Side-chain swaps in a minibinder against UreE

The target is the urease accessory protein UreE from Thermicanus, possibly a single domain of it: MLITKALGNVKETPAIELEQVEWENVFLHWEELEKRILRVRSDRGREIGIRLETEKGLEEGDILFKEGNLWGKVSLLPSKVIVIEPMDRMEMIRLAYEVGNRHLPLEIQPPLMVLLHDEPSAELLRRLHIPFTVEERPFRPFPRRARSHSHREENQAPHVHHLPPP

The starting binder has 88 residues: MSEELRPIAIRVEEVGDRLRLTLEFKDLDIFVSLPGEPNSFIQEMYVRAKDKDGKEYVGNLKAKVEITRDEKGNPIVKIEVLEFEPVQ

Folding the sequences together gives this model.
């Protein structure tokens, strides 16, 4: 099965329409959502090829196909993350600056900020005296700017999915 | 060494899907933010604390947490501190 675009998202689908749906889940890690091209297997064993026509990646809850009452959706796997509730606006801004300067993916869901857990990131937070909790949860990093064709066009345009923003 | 500590009181504020907890002890308060869903687990956290003089510091907390809901949906939180190490 080849998927070139999402048909919609569960968040934008009326609840009554969803009541009769039987789900086939395509479990993805957060990094896989950023990819335009991937091959995955659903929770029912179906081979699914994804080749997105736009630079916008997939999102959690995206509907990939509908076969009668059987709908395929993107389901985001949990990741080990650091969850922070900044004390005030200054701490939030300071942390966003430090994370951006290190080119780290960042989820912002006010009042929370979320990073992938790794020891350098935890060490940074301890050095900054910023409280945090390590949790297992779906990671939804701040959307990066729309992919640009300028890298590809300048250079045989670099693959956007291989070059995270600096 | 393996000293179990229970707060004298726990103040609970529910903010969205999280609970903001103030764990009150004799000589300090510890501030914690956790998911608010009913659950029972052991959590390791880097937390802020404030002593009786108002001095703020941070520390590593390991605690056993139990979150339940009463009939009205209000959170009921029980916490046992397993380890607390202030940062030097």
């Amino acid at each position: 099965m080849l998927i070139t675009k999402a048909l919609g998202n569960v968040k934008e689908t009326p609840a009554i329409e969803l009541e009769q749906v039987e789900w086939e889940n395509v479990f993805l890690h957060w990094e896989e959502l950023e990819k335009r091209i991937l091959r995955v297997r659903s929770d029912r064993g179906r081979e699914i090829g994804i080749r997105l026509e736009t630079e916008k990646g997939l999102e959690e809850g995206d509907i990939l196909f509908k076969e009668g009452n059987l709908w395929g959706k993107v389901s985001l796997l949990p990741s080990k993350v650091i969850v922070i509730e900044p004390m005030d606006r200054m701490e939030m801004i300071r942390l966003a600056y430090e994370v951006g300067n290190r080119h780290l993916p960042l989820e912002i869901q006010p009042p929370l900020m979320v990073l992938l857990h790794d020891e350098p990131s935890a060490e940074l937070l301890r050095r900054l005296h910023i409280p945090f909790t390590v949790e297992e949860r779906p990671f939804r990093p701040f959307p990066r700017r729309a992919r640009s064709h300028s890298h590809r066009e300048e250079n045989q345009a670099p693959h956007v999915h291989h070059l995270p923003p600096p | 060494m393996s000293e179990e500590l229970r707060p004298i009181a726990i103040r609970v504020e529910e903010v969205g899907d999280r609970l903001r907890l103030t764990l009150e002890f004799k000589d300090l308060d510890i501030f914690v933010s956790l998911p608010g869903e009913p659950n029972s687990f052991i959590q390791e956290m880097y937390v802020r604390a404030k002593d009786k003089d108002g001095k703020e510091y941070v520390g590593n907390l390991k605690a056993k947490v139990e979150i339940t809901r009463d009939e009205k949906g209000n959170p009921i939180v029980k916490i046992e501190v397993l380890e607390f190490e202030p940062v030097q």

The site on the target combines strand residues (Val83, Glu85, Leu112, Phe132 to Glu135, Arg137), loop residues (Met87, Pro111, His129 to Pro131) and the helical pair Leu125 and Arg126. The binder faces it with strands 2 to 5. All structures and outcomes here are computed predictions, untested by experiment. Every swap is in the binder, and each mutant is built from and compared with the running best, initially the starting design.

Mutant 1. Glu83Arg reverses a charge on strand 6, where the glutamate has no lasting contact with the target. The swap is predicted to be neutral and is not kept. The arginine finds no partner either, which probably explains why the charge matters so little.

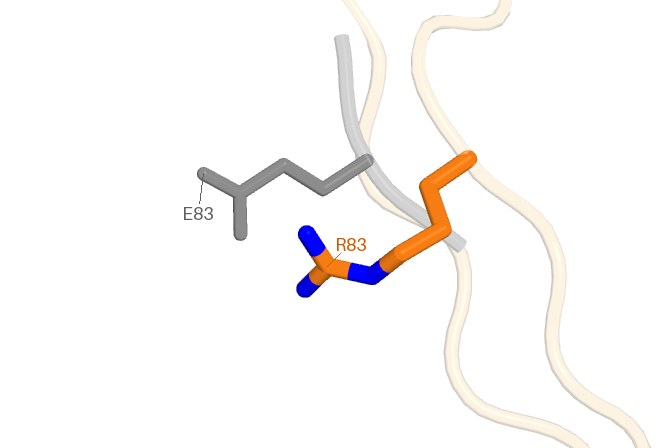
Glu83Arg, with no target residue near enough to draw; close-ups show the old side chain in gray, the new one in orange and target residues in blue. Each close-up shows one of several predicted models, with close polar atoms joined by dashes; a bond that most other predictions lack is treated as absent in the text.

Mutant 2. Glu44Ile replaces a strand 4 residue that only grazes target Thr133 and Val134. It is predicted to be severely damaging and is dropped. The binder no longer has a reliable placement on the target, a result that such faint contacts do not explain.

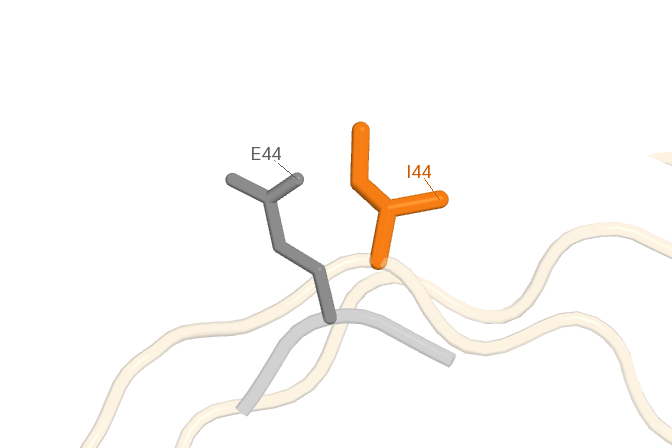
Glu44Ile, with no target residue close enough to appear.

Mutant 3. Arg18Tyr alters strand 2, where the arginine rests against target Leu112 and forms a salt bridge with target Glu135, close to the like charge of target Arg137. The prediction is heavy damage, so Arg18 stays. No dependable complex emerges. Tyrosine offers a packing surface but no positive charge, suggesting that the salt bridge is worth more than relief from the nearby repulsion.

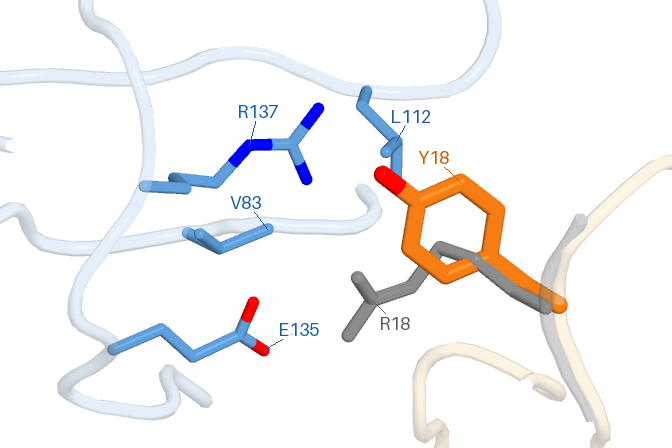
Arg18Tyr overlaid on the earlier design's pose, with target Val83, Leu112, Glu135 and Arg137.

Mutant 4. Arg20Phe changes another strand 2 arginine, this one lying against target Glu85 and pairing with its charge. This mutant is predicted to be very damaging and is discarded. Its position on the target becomes uncertain, plausibly because a nonpolar ring leaves the carboxylate without its countercharge.

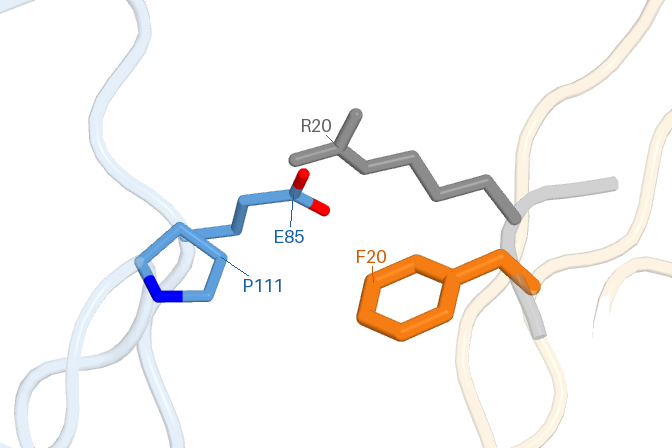
Arg20Phe with target Glu85 and Pro111.

Mutant 5. Tyr46Glu and Val58Gln come together. On strand 4, Tyr46 nestles against target Arg126, His129, Ile130 and Phe132, hydrogen-bonds to the Arg126 backbone, and pairs its own backbone with that of Phe132. On strand 5, Val58 leans on target His129. Severe damage is predicted, and neither swap is kept. No clear binding mode remains. Polar side chains may be a poor substitute for this packing, but the two effects cannot be separated.

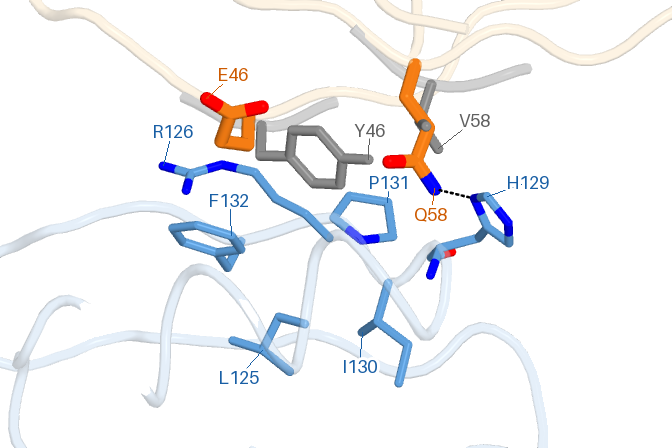
Tyr46Glu and Val58Gln with target Leu125, Arg126 and His129 to Phe132.

Mutant 6. Arg18Asp is combined with Arg48Gln. Arg18 bridges to target Glu135, while Arg48 on strand 4 lies against target Pro131. The pair is predicted to be highly damaging and is set aside. The complex is left poorly defined. An acid facing target Glu135 is a plausible cause, since Arg18 has already proved sensitive on its own, though Arg48Gln may contribute.

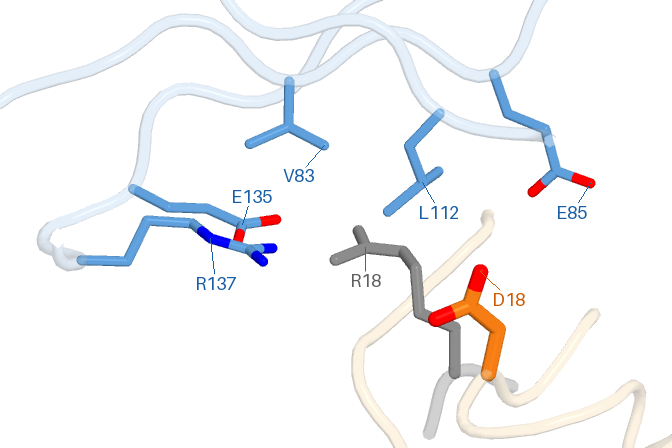
Arg18Asp superimposed on the earlier design's pose, with target Val83, Glu85, Leu112, Glu135 and Arg137.

Mutant 7. Phe41Tyr on strand 4 and Glu56Val on strand 5 replace residues that have no persistent contact with the target. Together they are predicted to be advantageous, and this mutant becomes the running best. Neither new side chain engages the target steadily, but binder Val15 now meets target Pro111. The benefit may be indirect, perhaps because valine favors strand geometry, and neither swap can be credited alone.

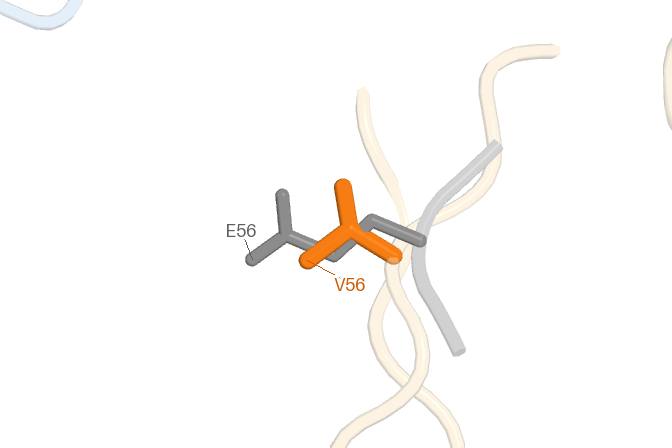
Glu56Val, with no target residue within drawing range.

Mutant 8. Arg20Asn and Tyr46Leu alter the salt bridge to target Glu85 and the side chain that lies against target Arg126 and His129 to Phe132. The combination is predicted to be severely damaging and is not carried forward. The binder has no settled placement. Asparagine is short and uncharged, and branched leucine may fit differently from tyrosine, so either or both could be responsible.

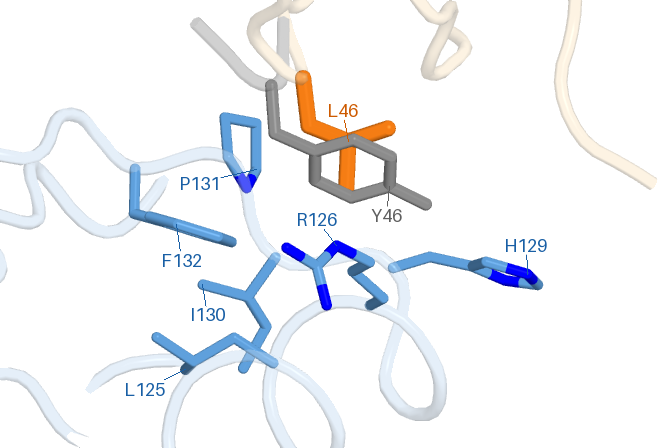
Tyr46Leu with target Leu125, Arg126 and His129 to Phe132.

Mutant 9. Arg18Glu is paired with Asn60Arg. Arg18 still contacts target Leu112 and Glu135, and Asn60 on strand 5 hydrogen-bonds to target Arg126. Heavy damage is predicted, leaving the running best unchanged. No trustworthy complex is found. Each swap would put like charges together, Glu18 by target Glu135 and Arg60 by target Arg126, although their separate costs are unknown.

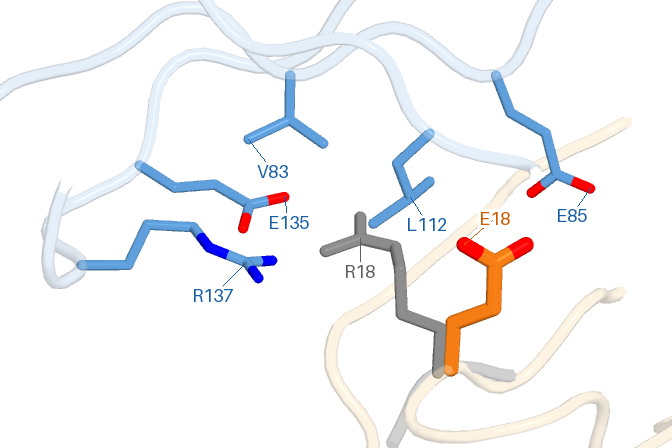
Arg18Glu placed on the earlier design's pose, with target Val83, Glu85, Leu112, Glu135 and Arg137.

Mutant 10. Met45Asn changes the strand 4 side chain that covers target Thr133. This single swap is predicted to be very damaging and is dropped. The binder's placement becomes unreliable. A short polar amide probably cannot reproduce methionine's nonpolar contact, and asparagine is also less suited to a strand.

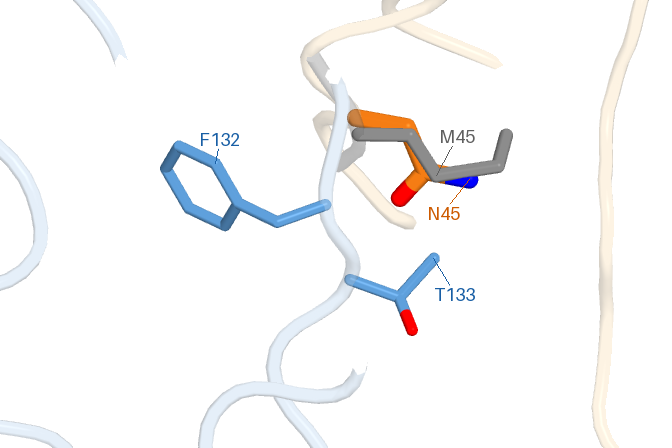
Met45Asn with target Phe132 and Thr133.

Mutant 11. Arg20Phe returns, now alongside the retained Tyr41 and Val56, with the arginine still paired to target Glu85. It is again predicted to be severely damaging, and Arg20 stays. The complex is once more ill defined, so the gains of mutant 7 apparently cannot make up for this salt bridge.

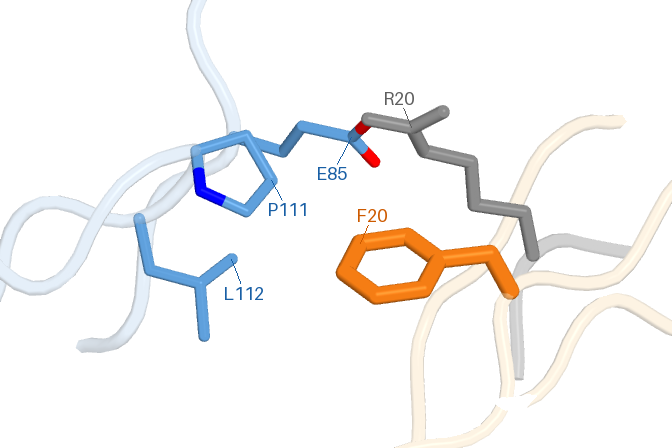
Arg20Phe with target Glu85, Pro111 and Leu112.

Mutant 12. Val58Phe enlarges the strand 5 side chain that leans on target His129. The swap is predicted to be advantageous and joins the running best. Phe58 keeps that contact, binder Tyr46 gains a hydrogen bond to target His129, and binder Glu44 now pairs its backbone with target Val134. Meanwhile binder Val15 leaves target Pro111, and binder Arg48 loses its packing with target Pro131 and a salt bridge it had made with target Glu91. The broad ring likely suits the histidine better, and may seat strand 4 more snugly along the target strand.

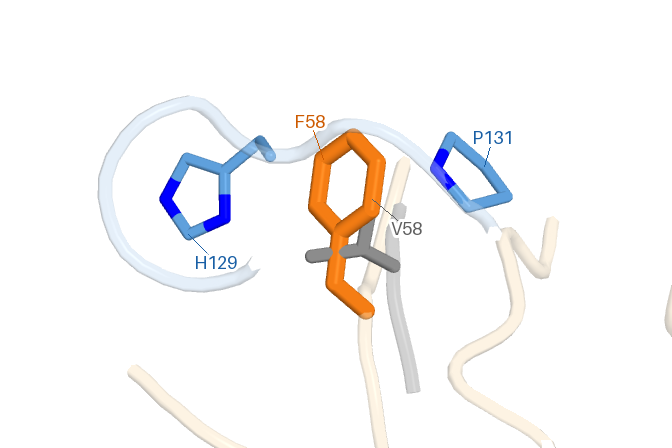
Val58Phe with target His129 and Pro131.

Mutant 13. Met45Asn and Tyr46Asp change neighbors on strand 4, one covering target Thr133 and the other touching target Arg126, His129, Ile130 and Phe132. The prediction is severe damage, and both are discarded. No convincing placement survives. Met45Asn was already very costly alone, so this says little about Asp46 itself.

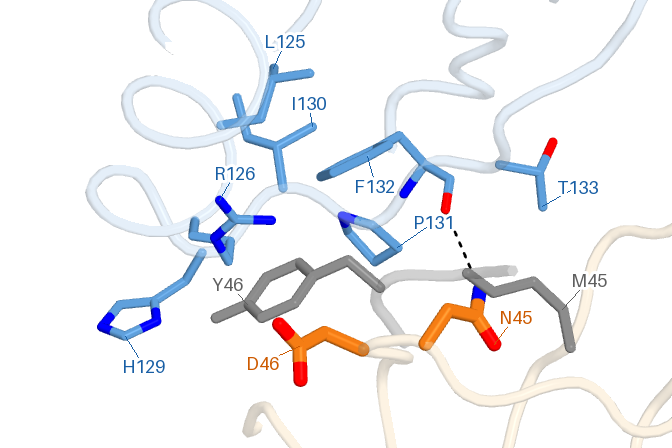
Met45Asn and Tyr46Asp with target Leu125, Arg126 and His129 to Thr133.

Mutant 14. Gln43Tyr accompanies Tyr46Asp. Gln43 on strand 4 sits against target Thr133 and hydrogen-bonds to the backbone of target Val134, while Tyr46 occupies the patch around target His129. The pair is predicted to be highly damaging and is not kept. Tyr43 has no lasting contact, and Asp46 merely brushes target Arg126 and Pro131. Binder Glu44, Met45 and Asn60 lose their links to target Val134, Thr133 and Arg126, respectively. New salt bridges (binder Asp17 to target Arg137, binder Arg48 to target Glu91) and a hydrogen bond from binder Arg18 to target Thr133 do not compensate. Strand 4 seems to have slipped, through either swap or both.

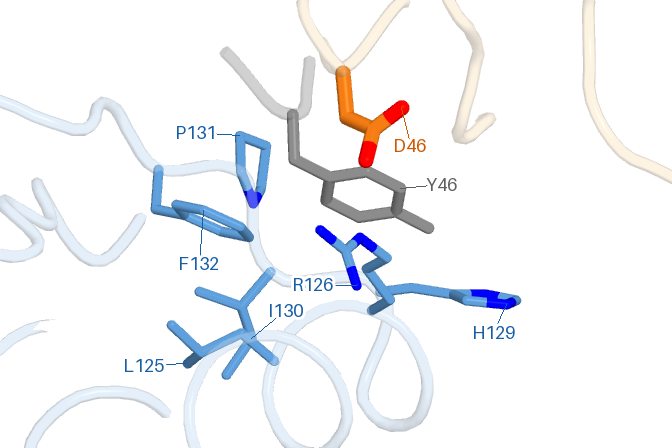
Tyr46Asp with target Leu125, Arg126 and His129 to Phe132.

Mutant 15. Val47Phe enlarges a strand 4 residue in only glancing contact with target Pro131. It is predicted to be tolerated, without benefit, so Val47 stays. The ring makes just as little contact, suggesting that the extra bulk points away from the interface.

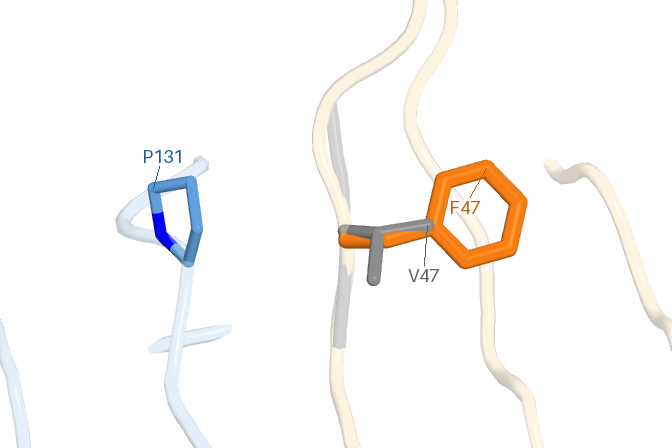
Val47Phe with target Pro131.

Mutant 16. Tyr46Met replaces the ring that touches target Arg126, His129, Ile130 and Phe132 and hydrogen-bonds to His129 and the Arg126 backbone. The swap is predicted to be tolerated, and the running best keeps its tyrosine. Methionine gives up those hydrogen bonds but preserves the packing and the backbone pairing with target Phe132. Binder Val87 also reaches target Arg126, and binder Gln88 gains a backbone hydrogen bond with target His129. Filling this patch appears to matter more than having a ring or hydroxyl. Methionine is longer and more flexible than leucine, though Leu46 is seen only with Arg20Asn, which could itself account for that result.

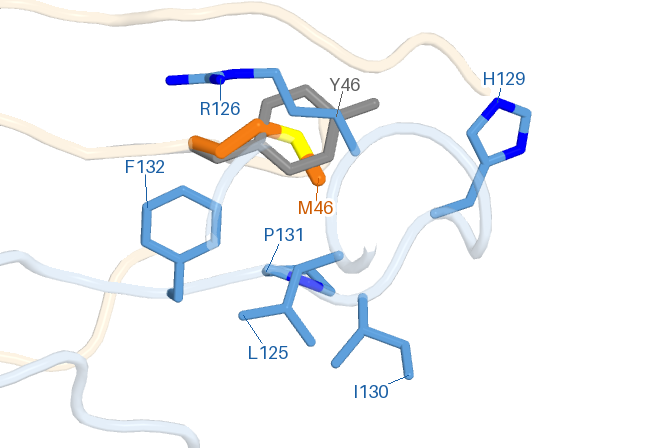
Tyr46Met with target Leu125, Arg126 and His129 to Phe132.

Mutant 17. Arg48Gln is combined with Phe58Met. Arg48 now only skims target Met87 and Pro131, while Phe58 rests on target His129. This pair is predicted to be plainly damaging and is dropped. Gln48 stays marginal and Met58 contacts target His129 and Pro131, but binder Tyr46 loses its hydrogen bond to the histidine. A flexible chain may support target His129 less well than a ring, although Arg48Gln could share the cost.

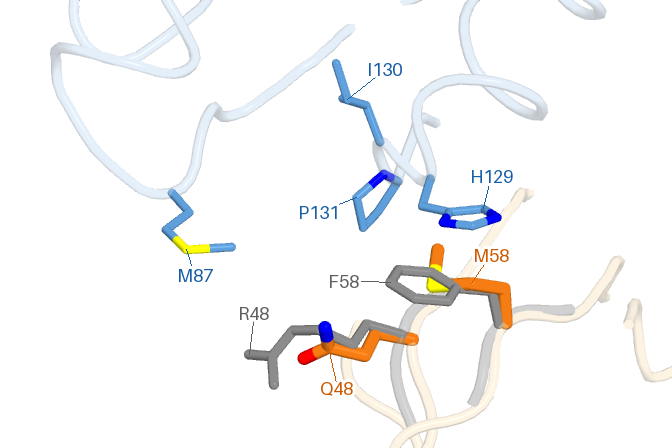
Arg48Gln and Phe58Met with target Met87, His129, Ile130 and Pro131.

Mutant 18. Phe58Thr puts a small polar side chain in place of the ring on target His129. The prediction is clear damage, so Phe58 remains. Thr58 both touches and hydrogen-bonds to the histidine, and binder Arg48 recovers its contacts with target Glu91 and Pro131. However, the hydrogen bond from binder Tyr46 to target His129 disappears. Taken with the valine and methionine results, this suggests that a broad aromatic face serves better here than an extra polar contact.

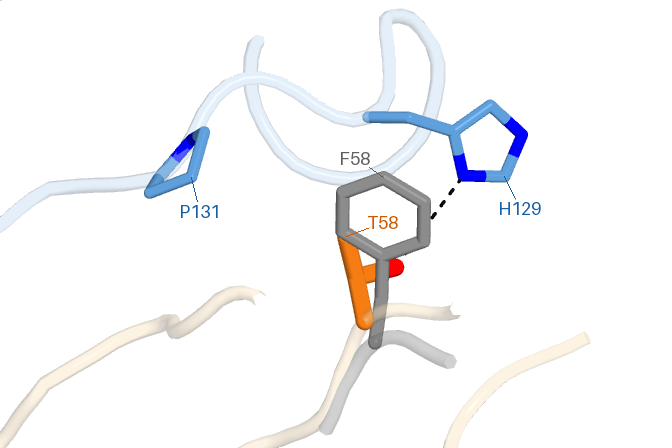
Phe58Thr with target His129 and Pro131.

The overall best is mutant 12, which carries Phe41Tyr, Glu56Val and Val58Phe. It is predicted to be far better than the starting design, with a confidently modelled interface: MSEELRPIAIRVEEVGDRLRLTLEFKDLDIFVSLPGEPNSYIQEMYVRAKDKDGKVYFGNLKAKVEITRDEKGNPIVKIEVLEFEPVQ

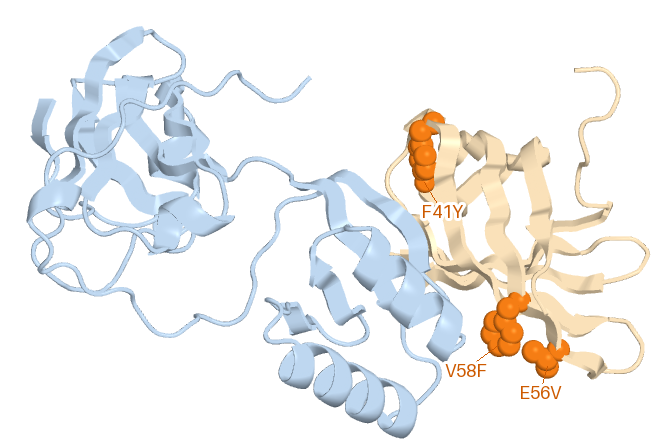
The whole final complex, with the target in pale blue, the binder in pale orange and side chains that differ from the start as orange spheres.

The predictions favor a binder that lays strand 4 along target Phe132 to Val134, pairing backbones through binder positions 44 and 46. Position 46 appears to need a large, mostly nonpolar side chain, tyrosine or methionine, against target Arg126, His129, Ile130 and Phe132. At position 58, phenylalanine does best on target His129, and at 45, methionine is favored over asparagine on target Thr133. Arginines at 18 and 20 supply the countercharges for target Glu135 and Glu85. Binder Gln43 and Asn60 add hydrogen bonds to target Val134 and Arg126, though neither is changed alone, and binder Ser33 and Pro35 add contacts with target Glu85 and Glu135. Tyr41 and Val56 help as a pair without steady target contact.

The predictions argue against trading either arginine for an aromatic ring, shrinking 45 or 58 to a small polar residue, or putting isoleucine at 44. Acids at 18 or 46 and arginine at 60 also look unfavorable, though they appear only alongside other swaps. The swaps tried at peripheral binder positions 47 and 83 make little difference.